The target is the protein annotated as Propeptide, PepSY amd peptidase M4, from Gammaproteobacteria.

Target sequence: MQAKKAMLTALFLGTATLTAGAYADDVGPDQAMKLVQEGKVKSFEELNKAALDQHPNARIEETELEKEFGGYVYKVELRDQDNVQWDVELNAANGEVIRNERDD

Starting nanobody, numbered sequentially along the chain: QVQLAESGGGLVQAGGSLRLSCAASGRTSGIYAMGWFRQAPGKERDFVAGIYLQAGNIYYADSVKGRFTITRDNYKNTLYLQMDSLKPEDTAVYYCKGGVRTGSGSGRYYVWGQGTLVTVSS

Predicted complex (target, then binder):
């Protein structure tokens, strides 16, 4: 358990206003941990590494797990050394990159 | 813009079959996923079946597993839902939904078709 890690907090608090309300497709922290434990999504360590591999010197600013079309998408906002923001989206079941775009 | 048009709905007796089609048109190159949802009277839209187009992952709601099959024709940009062993509780308006990537940020948007009615009589 590490309360100090902003990355873990960002997973649970990404779009924090949405975690307090009922919304159809966002996955809350308890359900996200269950999905990892059940093997339905990759570990967040693996998913974060897959995102950082796209931008090796970047840092993760936000993460979010979302259910759509029956599957799960892991969204990662990254900030690189040049202060450029990147949006990386992964198929959470297998870690494949769905999207990797500069956020201008 | 992407437009979706469903077809193939109708009246069928329990135990019967229907095939729904969802034709995508417009700027379809950005579509990353497609799926079927349904809405019974007085209820919210519920997920039925979906596919992520690049990886090919297919998902079904528990209530339709083994009875419904999703397939796709890439040349026609058309998603199909084969519905077998239909039950009265499958009665609903069936909607096609598409997920479309934009060219910037984490931006994506969803597009819905207008729906096609499926009525299953006992």

All structures and binding effects described here were computed, and none was measured.

## Round 1: Arg101Gln and Ser106Thr

Both edits fell in the binder's CDR3. Arg101 had rested against target Arg99, a like charge, while Ser106 grazed target Asp87 and Arg99. The mutant's predicted binding was essentially preserved, and the starting design remained the incumbent. Gln101 hydrogen-bonded to target Glu101, and Thr106 brushed Asp103. Removing the apparent repulsion brought no clear net benefit.

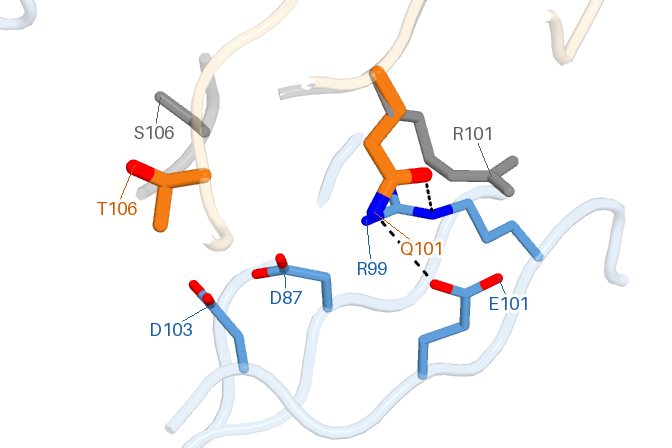
Arg101Gln and Ser106Thr near target Asp87, Arg99, Glu101 and Asp103, with old side chains in gray (overlaid on the new pose), new ones in orange and target residues in blue. The close-ups each come from a single predicted structure, whose polar contacts are dashed; the text follows the consensus of the predictions, so the two can differ.

## Round 2: Gly105Asn and Arg108Lys

In CDR3, Gly105 had skimmed target Arg99, Glu101 and Asp103. Arg108 had formed salt bridges with target Glu66, Glu68 and Glu89, close to Lys75. Once these edits were introduced, the nanobody became a much tighter predicted binder and the new incumbent.

The pose shifted. Asn105 packed against target Val97 and made a backbone hydrogen bond with Asn100, while Lys108 kept the bridges to Glu68 and Glu89. Binder Tyr32 reached target Ile98, Tyr52 hydrogen-bonded to Glu68, and Arg101 left Arg99 for Glu96. Better seating of CDR3 along the target strand probably helped, though neither edit was tested alone.

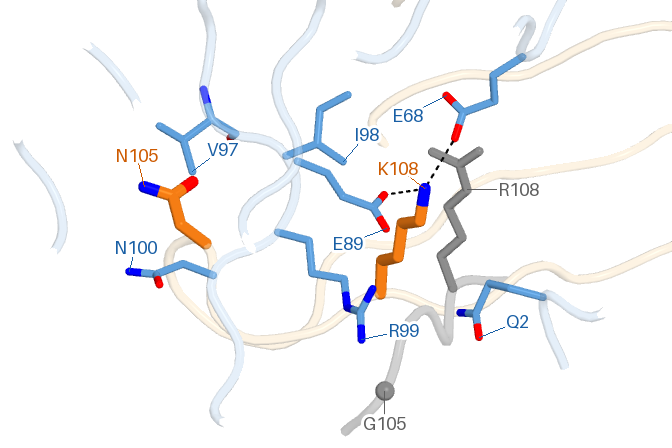
Gly105Asn and Arg108Lys with target Glu68, Glu89 and Val97 through Asn100.

## Round 3: Met34Phe and Asn105Ile

Met34 in CDR1 had only grazed target Phe69, whereas Asn105 had held Val97 and Asn100. For this variant, predicted affinity declined sharply, so the incumbent stayed. Phe34 remained marginal, and Ile105 merely brushed target Asp87 and Asp103. The pose shifted, breaking the salt bridges from binder Arg101 to Glu96 and Lys108 to Glu89. A branched hydrophobe may have suited this polar stretch poorly, but Phe34 could also have disturbed the nanobody's core.

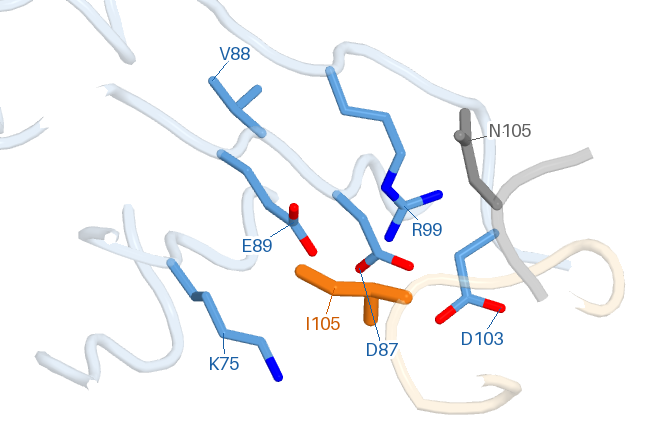
Asn105Ile near target Asp87, Glu89, Arg99 and Asp103, with the old binder overlaid on the new pose.

## Round 4: Gly99Tyr

The binder's Gly99, in CDR3, had lain at the edge of contact with target Phe69. Gly99Tyr was predicted to weaken binding greatly and was dropped. Tyr99 did pack against Phe69, but in a different binding pose, suggesting that the incumbent's arrangement had no room for the ring.

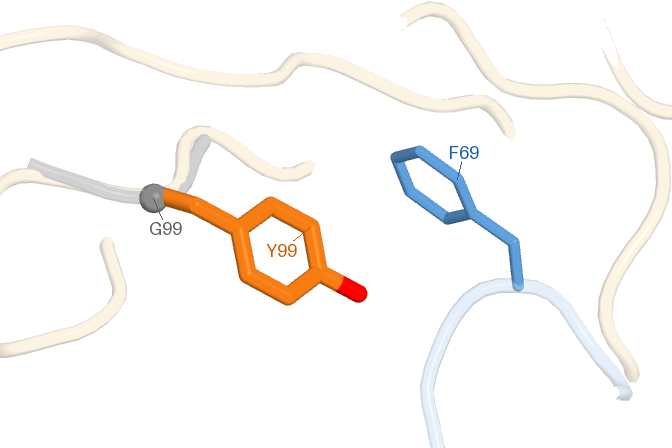
Gly99Tyr and target Phe69, with the old binder overlaid on the new pose.

## Round 5: Ser106Glu and Tyr110Ile

Ser106 had shared a backbone hydrogen bond with target Asn100. Tyr110, also in CDR3, had hydrogen-bonded to target Glu68 and packed against it and Phe69. Modelled with the target, the variant appeared a far weaker binder and was set aside.

Ile110 kept only the Phe69 contact, Glu106 sat loosely by target Asp103, and the shifted pose cost binder Tyr52 its bond to the Glu68 side chain. Losing the Tyr110 hydroxyl and adding an acid to face an acidic surface were both plausible causes.

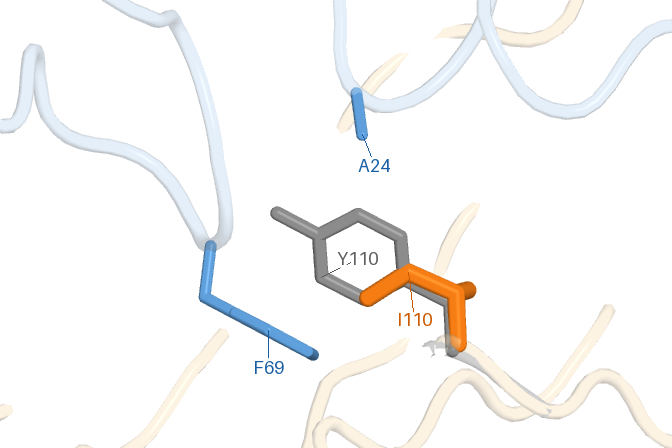
Tyr110Ile with target Phe69 and Ala24, with the old binder overlaid on the new pose.

## Round 6: Arg101Ser and Ser106Arg

Arg101 had formed a salt bridge with target Glu96, and Ser106 had bonded to the Asn100 backbone. The mutant showed enhanced predicted binding and became the incumbent.

In a shifted pose, Ser101 hydrogen-bonded to the backbone of target Ile98. Arg106 kept the Asn100 bond, packed against that residue and bonded to the Val97 backbone. Binder Tyr52 also reached target Asn91. Together, the edits seemed to trade a salt bridge for a closer fit to the target's main chain.

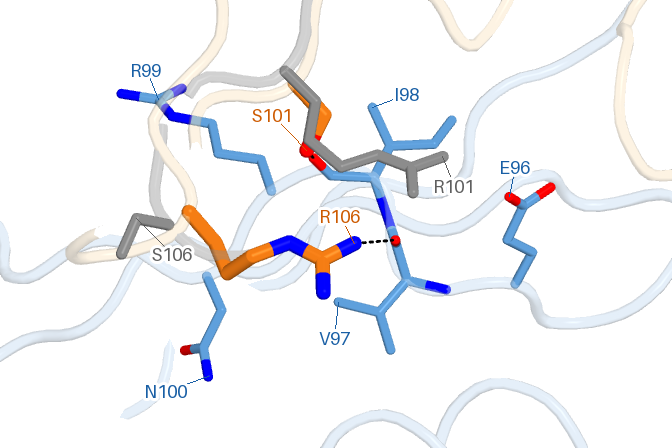
Arg101Ser and Ser106Arg beside target Glu96 through Asn100.

## Round 7: Ala33Phe

Ala33 in CDR1 had packed against target Phe69. With Ala33Phe introduced, the nanobody became a much weaker predicted binder, and the incumbent stood. No reliable pose emerged, so the cause was uncertain, but the larger ring probably claimed space that Phe69 needed.

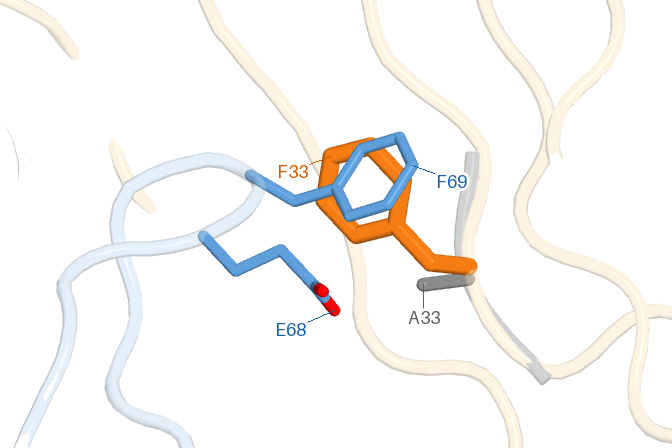
Ala33Phe overlaid on the earlier design's pose, with target Glu68 and Phe69.

## Round 8: Tyr32Val and Gly99Ala

Tyr32 in CDR1 had hydrogen-bonded to target Glu68 and packed against it and Ile98, while Gly99 had skirted Phe69. For this pair, computed affinity fell steeply, and neither edit was kept. The binder docked differently, with Val32 on target Arg99 and Ala99 on Phe69. Valine could not supply the hydrogen bond, and even a methyl at position 99 may have caused crowding, but the effects could not be separated.

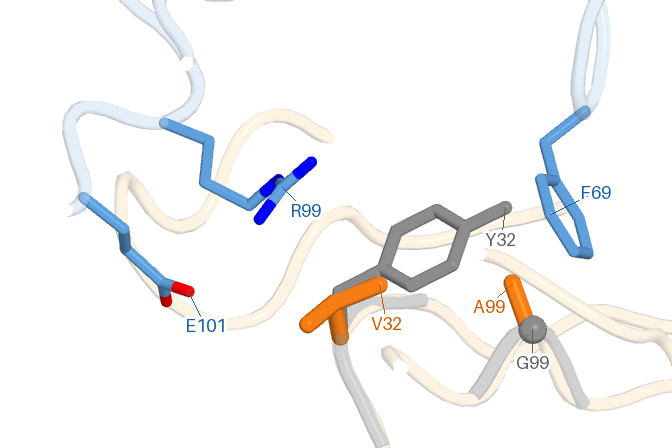
Tyr32Val and Gly99Ala with target Phe69, Arg99 and Glu101, with the old binder overlaid on the new pose.

## Round 9: Gly99Trp

This edit placed an indole at the binder glycine bordering target Phe69. It was predicted to weaken binding severely and was discarded. The model found no dependable pose. Every substitution tried here had upset the docking, consistent with a need for glycine's small size or backbone freedom.

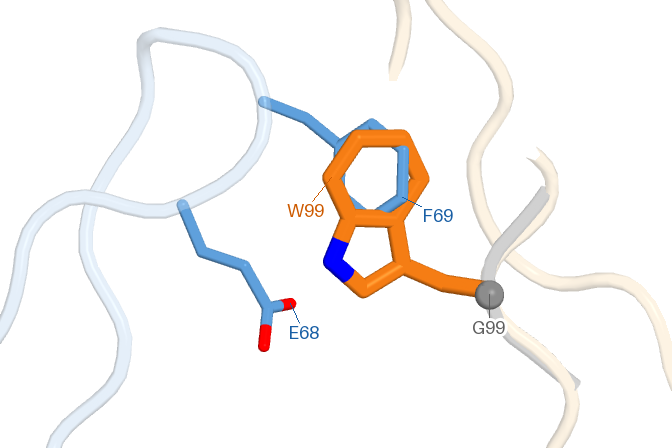
Gly99Trp overlaid on the earlier design's pose, with target Glu68 and Phe69.

## Round 10: Ile51Leu and Gln54Arg

In CDR2, Ile51 had made no persistent target contact, and Gln54 had rested against target Glu96. The modelled variant seemed a weaker binder, leaving the incumbent in place. Arg54 added a salt bridge to Glu96, Leu51 stayed out of contact, and the pose shifted. The contacts did not explain the loss, although Leu51 might have altered the loop's support.

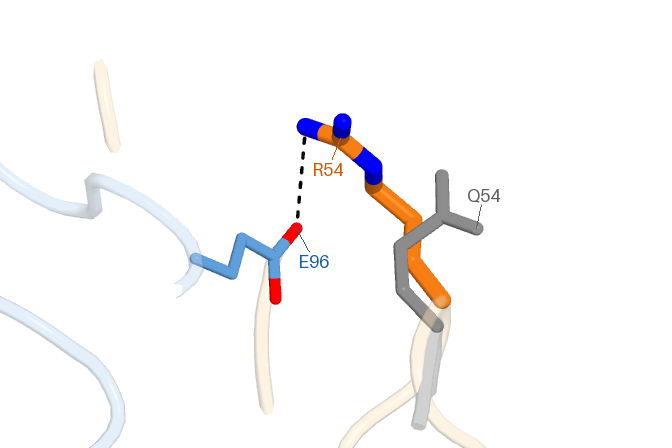
Gln54Arg with target Glu96.

## Round 11: Tyr52Trp

Tyr52 in CDR2 had hydrogen-bonded to both the side chain and backbone of target Glu68, and packed against Phe69 and Asn91. Predicted binding was enhanced in the mutant, which took over as the incumbent.

Trp52 kept the backbone bond and spread across target Glu68, Phe69, Val73, Asn91 and Ile98. Its broader ring probably buried enough nonpolar surface to outweigh losing the side-chain bond and binder Tyr32's packing against Glu68. Here the gain belonged to a single edit.

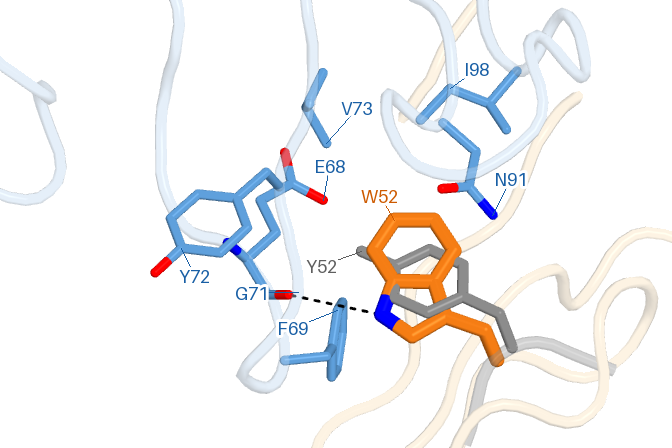
Tyr52Trp among target Glu68, Phe69, Val73, Asn91 and Ile98.

## Round 12: Gly35Pro and Gly98Tyr

Gly35 in CDR1 and Gly98 in CDR3 had each lightly touched target Phe69. Once both were replaced, the nanobody was predicted to bind far more weakly, and the incumbent held. No credible pose was obtained. Proline may have distorted the binder's strand, or tyrosine may have blocked the space for Phe69.

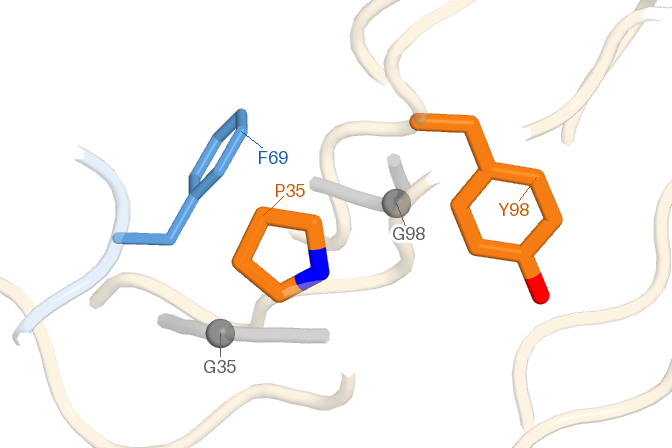
Gly35Pro and Gly98Tyr with target Phe69.

## Round 13: Tyr32Arg

Tyr32 had hydrogen-bonded to target Glu68 while packing against Phe69 and Ile98. For Tyr32Arg, predicted affinity dropped heavily, and the edit was rejected. Arg32 found no stable partner despite the nearby acids. As the pose shifted, binder Trp52 lost its packing on Glu68 and Phe69 and moved toward Gly71 and Tyr72. Positive charge apparently could not replace a ring presenting a well-placed hydroxyl.

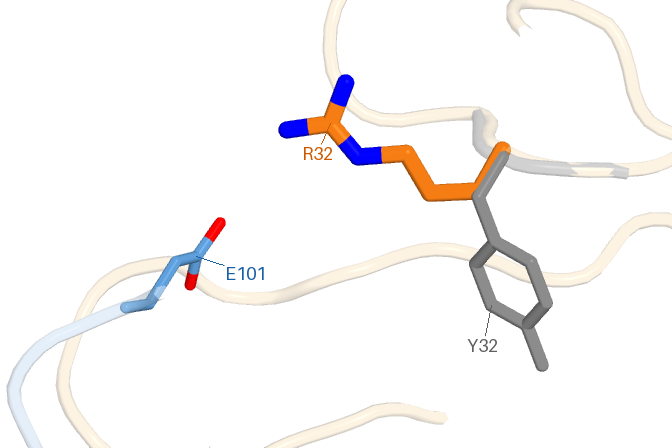
Tyr32Arg and target Glu101, with the old binder overlaid on the new pose.

## Round 14: Tyr32Met and Gln54Glu

Tyr32 had engaged target Glu68, Phe69 and Ile98, and Gln54 had leaned on Glu96. The pair was predicted to weaken binding substantially and was not retained. Met32 kept only Ile98, while Glu54 still lay against Glu96, now a like charge. Binder Ser101 lost its bond to Ile98, and Trp52 left Asn91. The missing tyrosine was a likely contributor, given round 13, and repulsion may have added to the cost.

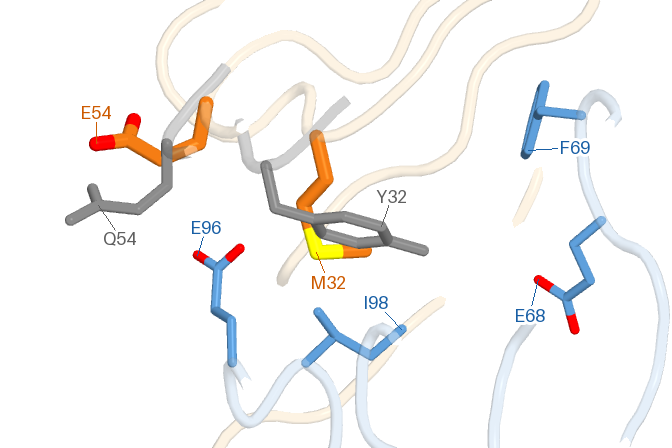
Tyr32Met and Gln54Glu with target Glu68, Phe69, Glu96 and Ile98.

## Round 15: Gly50Ala and Tyr59Lys

In CDR2, Gly50 had grazed target Phe69, and Tyr59 had covered Gly70 and Gly71. In the modelled complex, the variant looked a much weaker binder, so the incumbent remained. Ala50 packed against Phe69 and Lys59 still met both glycines, but the pose was different. The methyl may have crowded Phe69, or flexible lysine may have covered the glycine turn less well than a flat ring.

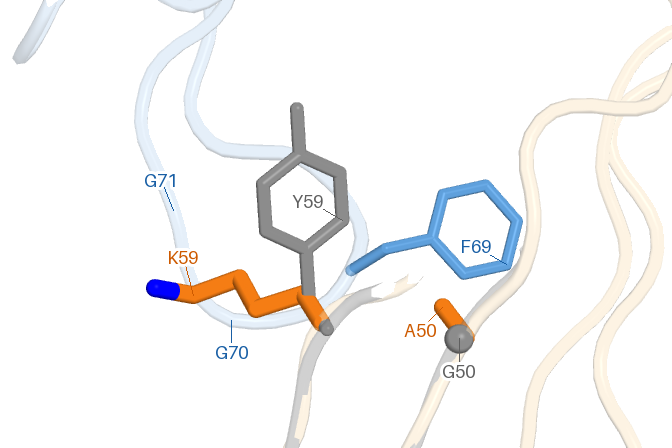
Gly50Ala and Tyr59Lys with target Phe69, Gly70 and Gly71, with the old binder overlaid on the new pose.

## Round 16: Arg106Trp

In the incumbent, Arg106 had held target Asn100 through a backbone hydrogen bond. The mutant's predicted binding was diminished, and arginine stayed. Trp106 preserved that bond and added packing against Val97 and Asn100, so the contacts did not account for the decline. Arginine's charge or flexibility may have better suited this polar edge of an acidic target.

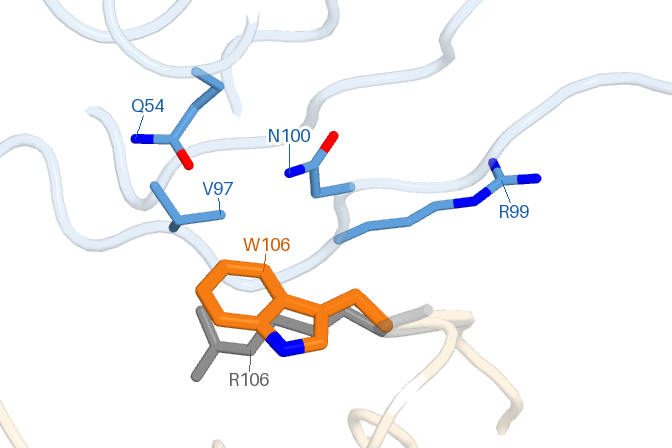
Arg106Trp with target Val97, Arg99 and Asn100.

## The resulting design and the target's preferences

The best design came from round 11 and carried Tyr52Trp, Arg101Ser, Gly105Asn, Ser106Arg and Arg108Lys. It was predicted to bind far better than the start, with a confidently modelled interface.

Final sequence: QVQLAESGGGLVQAGGSLRLSCAASGRTSGIYAMGWFRQAPGKERDFVAGIWLQAGNIYYADSVKGRFTITRDNYKNTLYLQMDSLKPEDTAVYYCKGGVSTGSNRGKYYVWGQGTLVTVSS

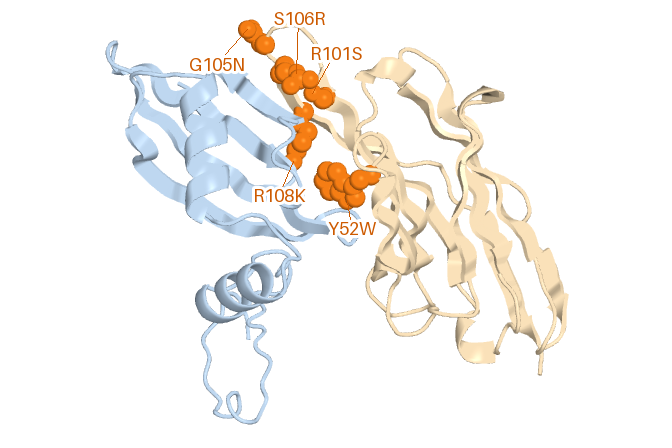
The final complex, with the target in pale blue, the binder in pale orange and side chains differing from the start as orange spheres.

The predictions favored enclosing target Phe69 with binder Tyr32, Ala33, Phe37, Phe47, Trp52, Lys97 and Tyr110, while Tyr59 covered the adjoining glycine turn. Added bulk paid off at binder position 52, where tryptophan reached target Val73 and Ile98. Around target Glu68, they favored tyrosine hydroxyls at binder positions 32 and 110, plus Lys108 bridging to Glu68 and Glu89. Along target Val97 to Asn100, they favored a polar CDR3 making backbone hydrogen bonds, with Ser101, Asn105 and Arg106.

The predictions argued against enlarging binder Ala33 or Gly99 and, less certainly because the edits were paired, Gly35, Gly50 or Gly98. Variants that replaced the interface tyrosines at 32, 59 or 110, put hydrophobes at 105 or 106, or added acids at 54 or 106 also fared worse. An extra salt bridge or packing contact was not enough by itself to improve predicted binding.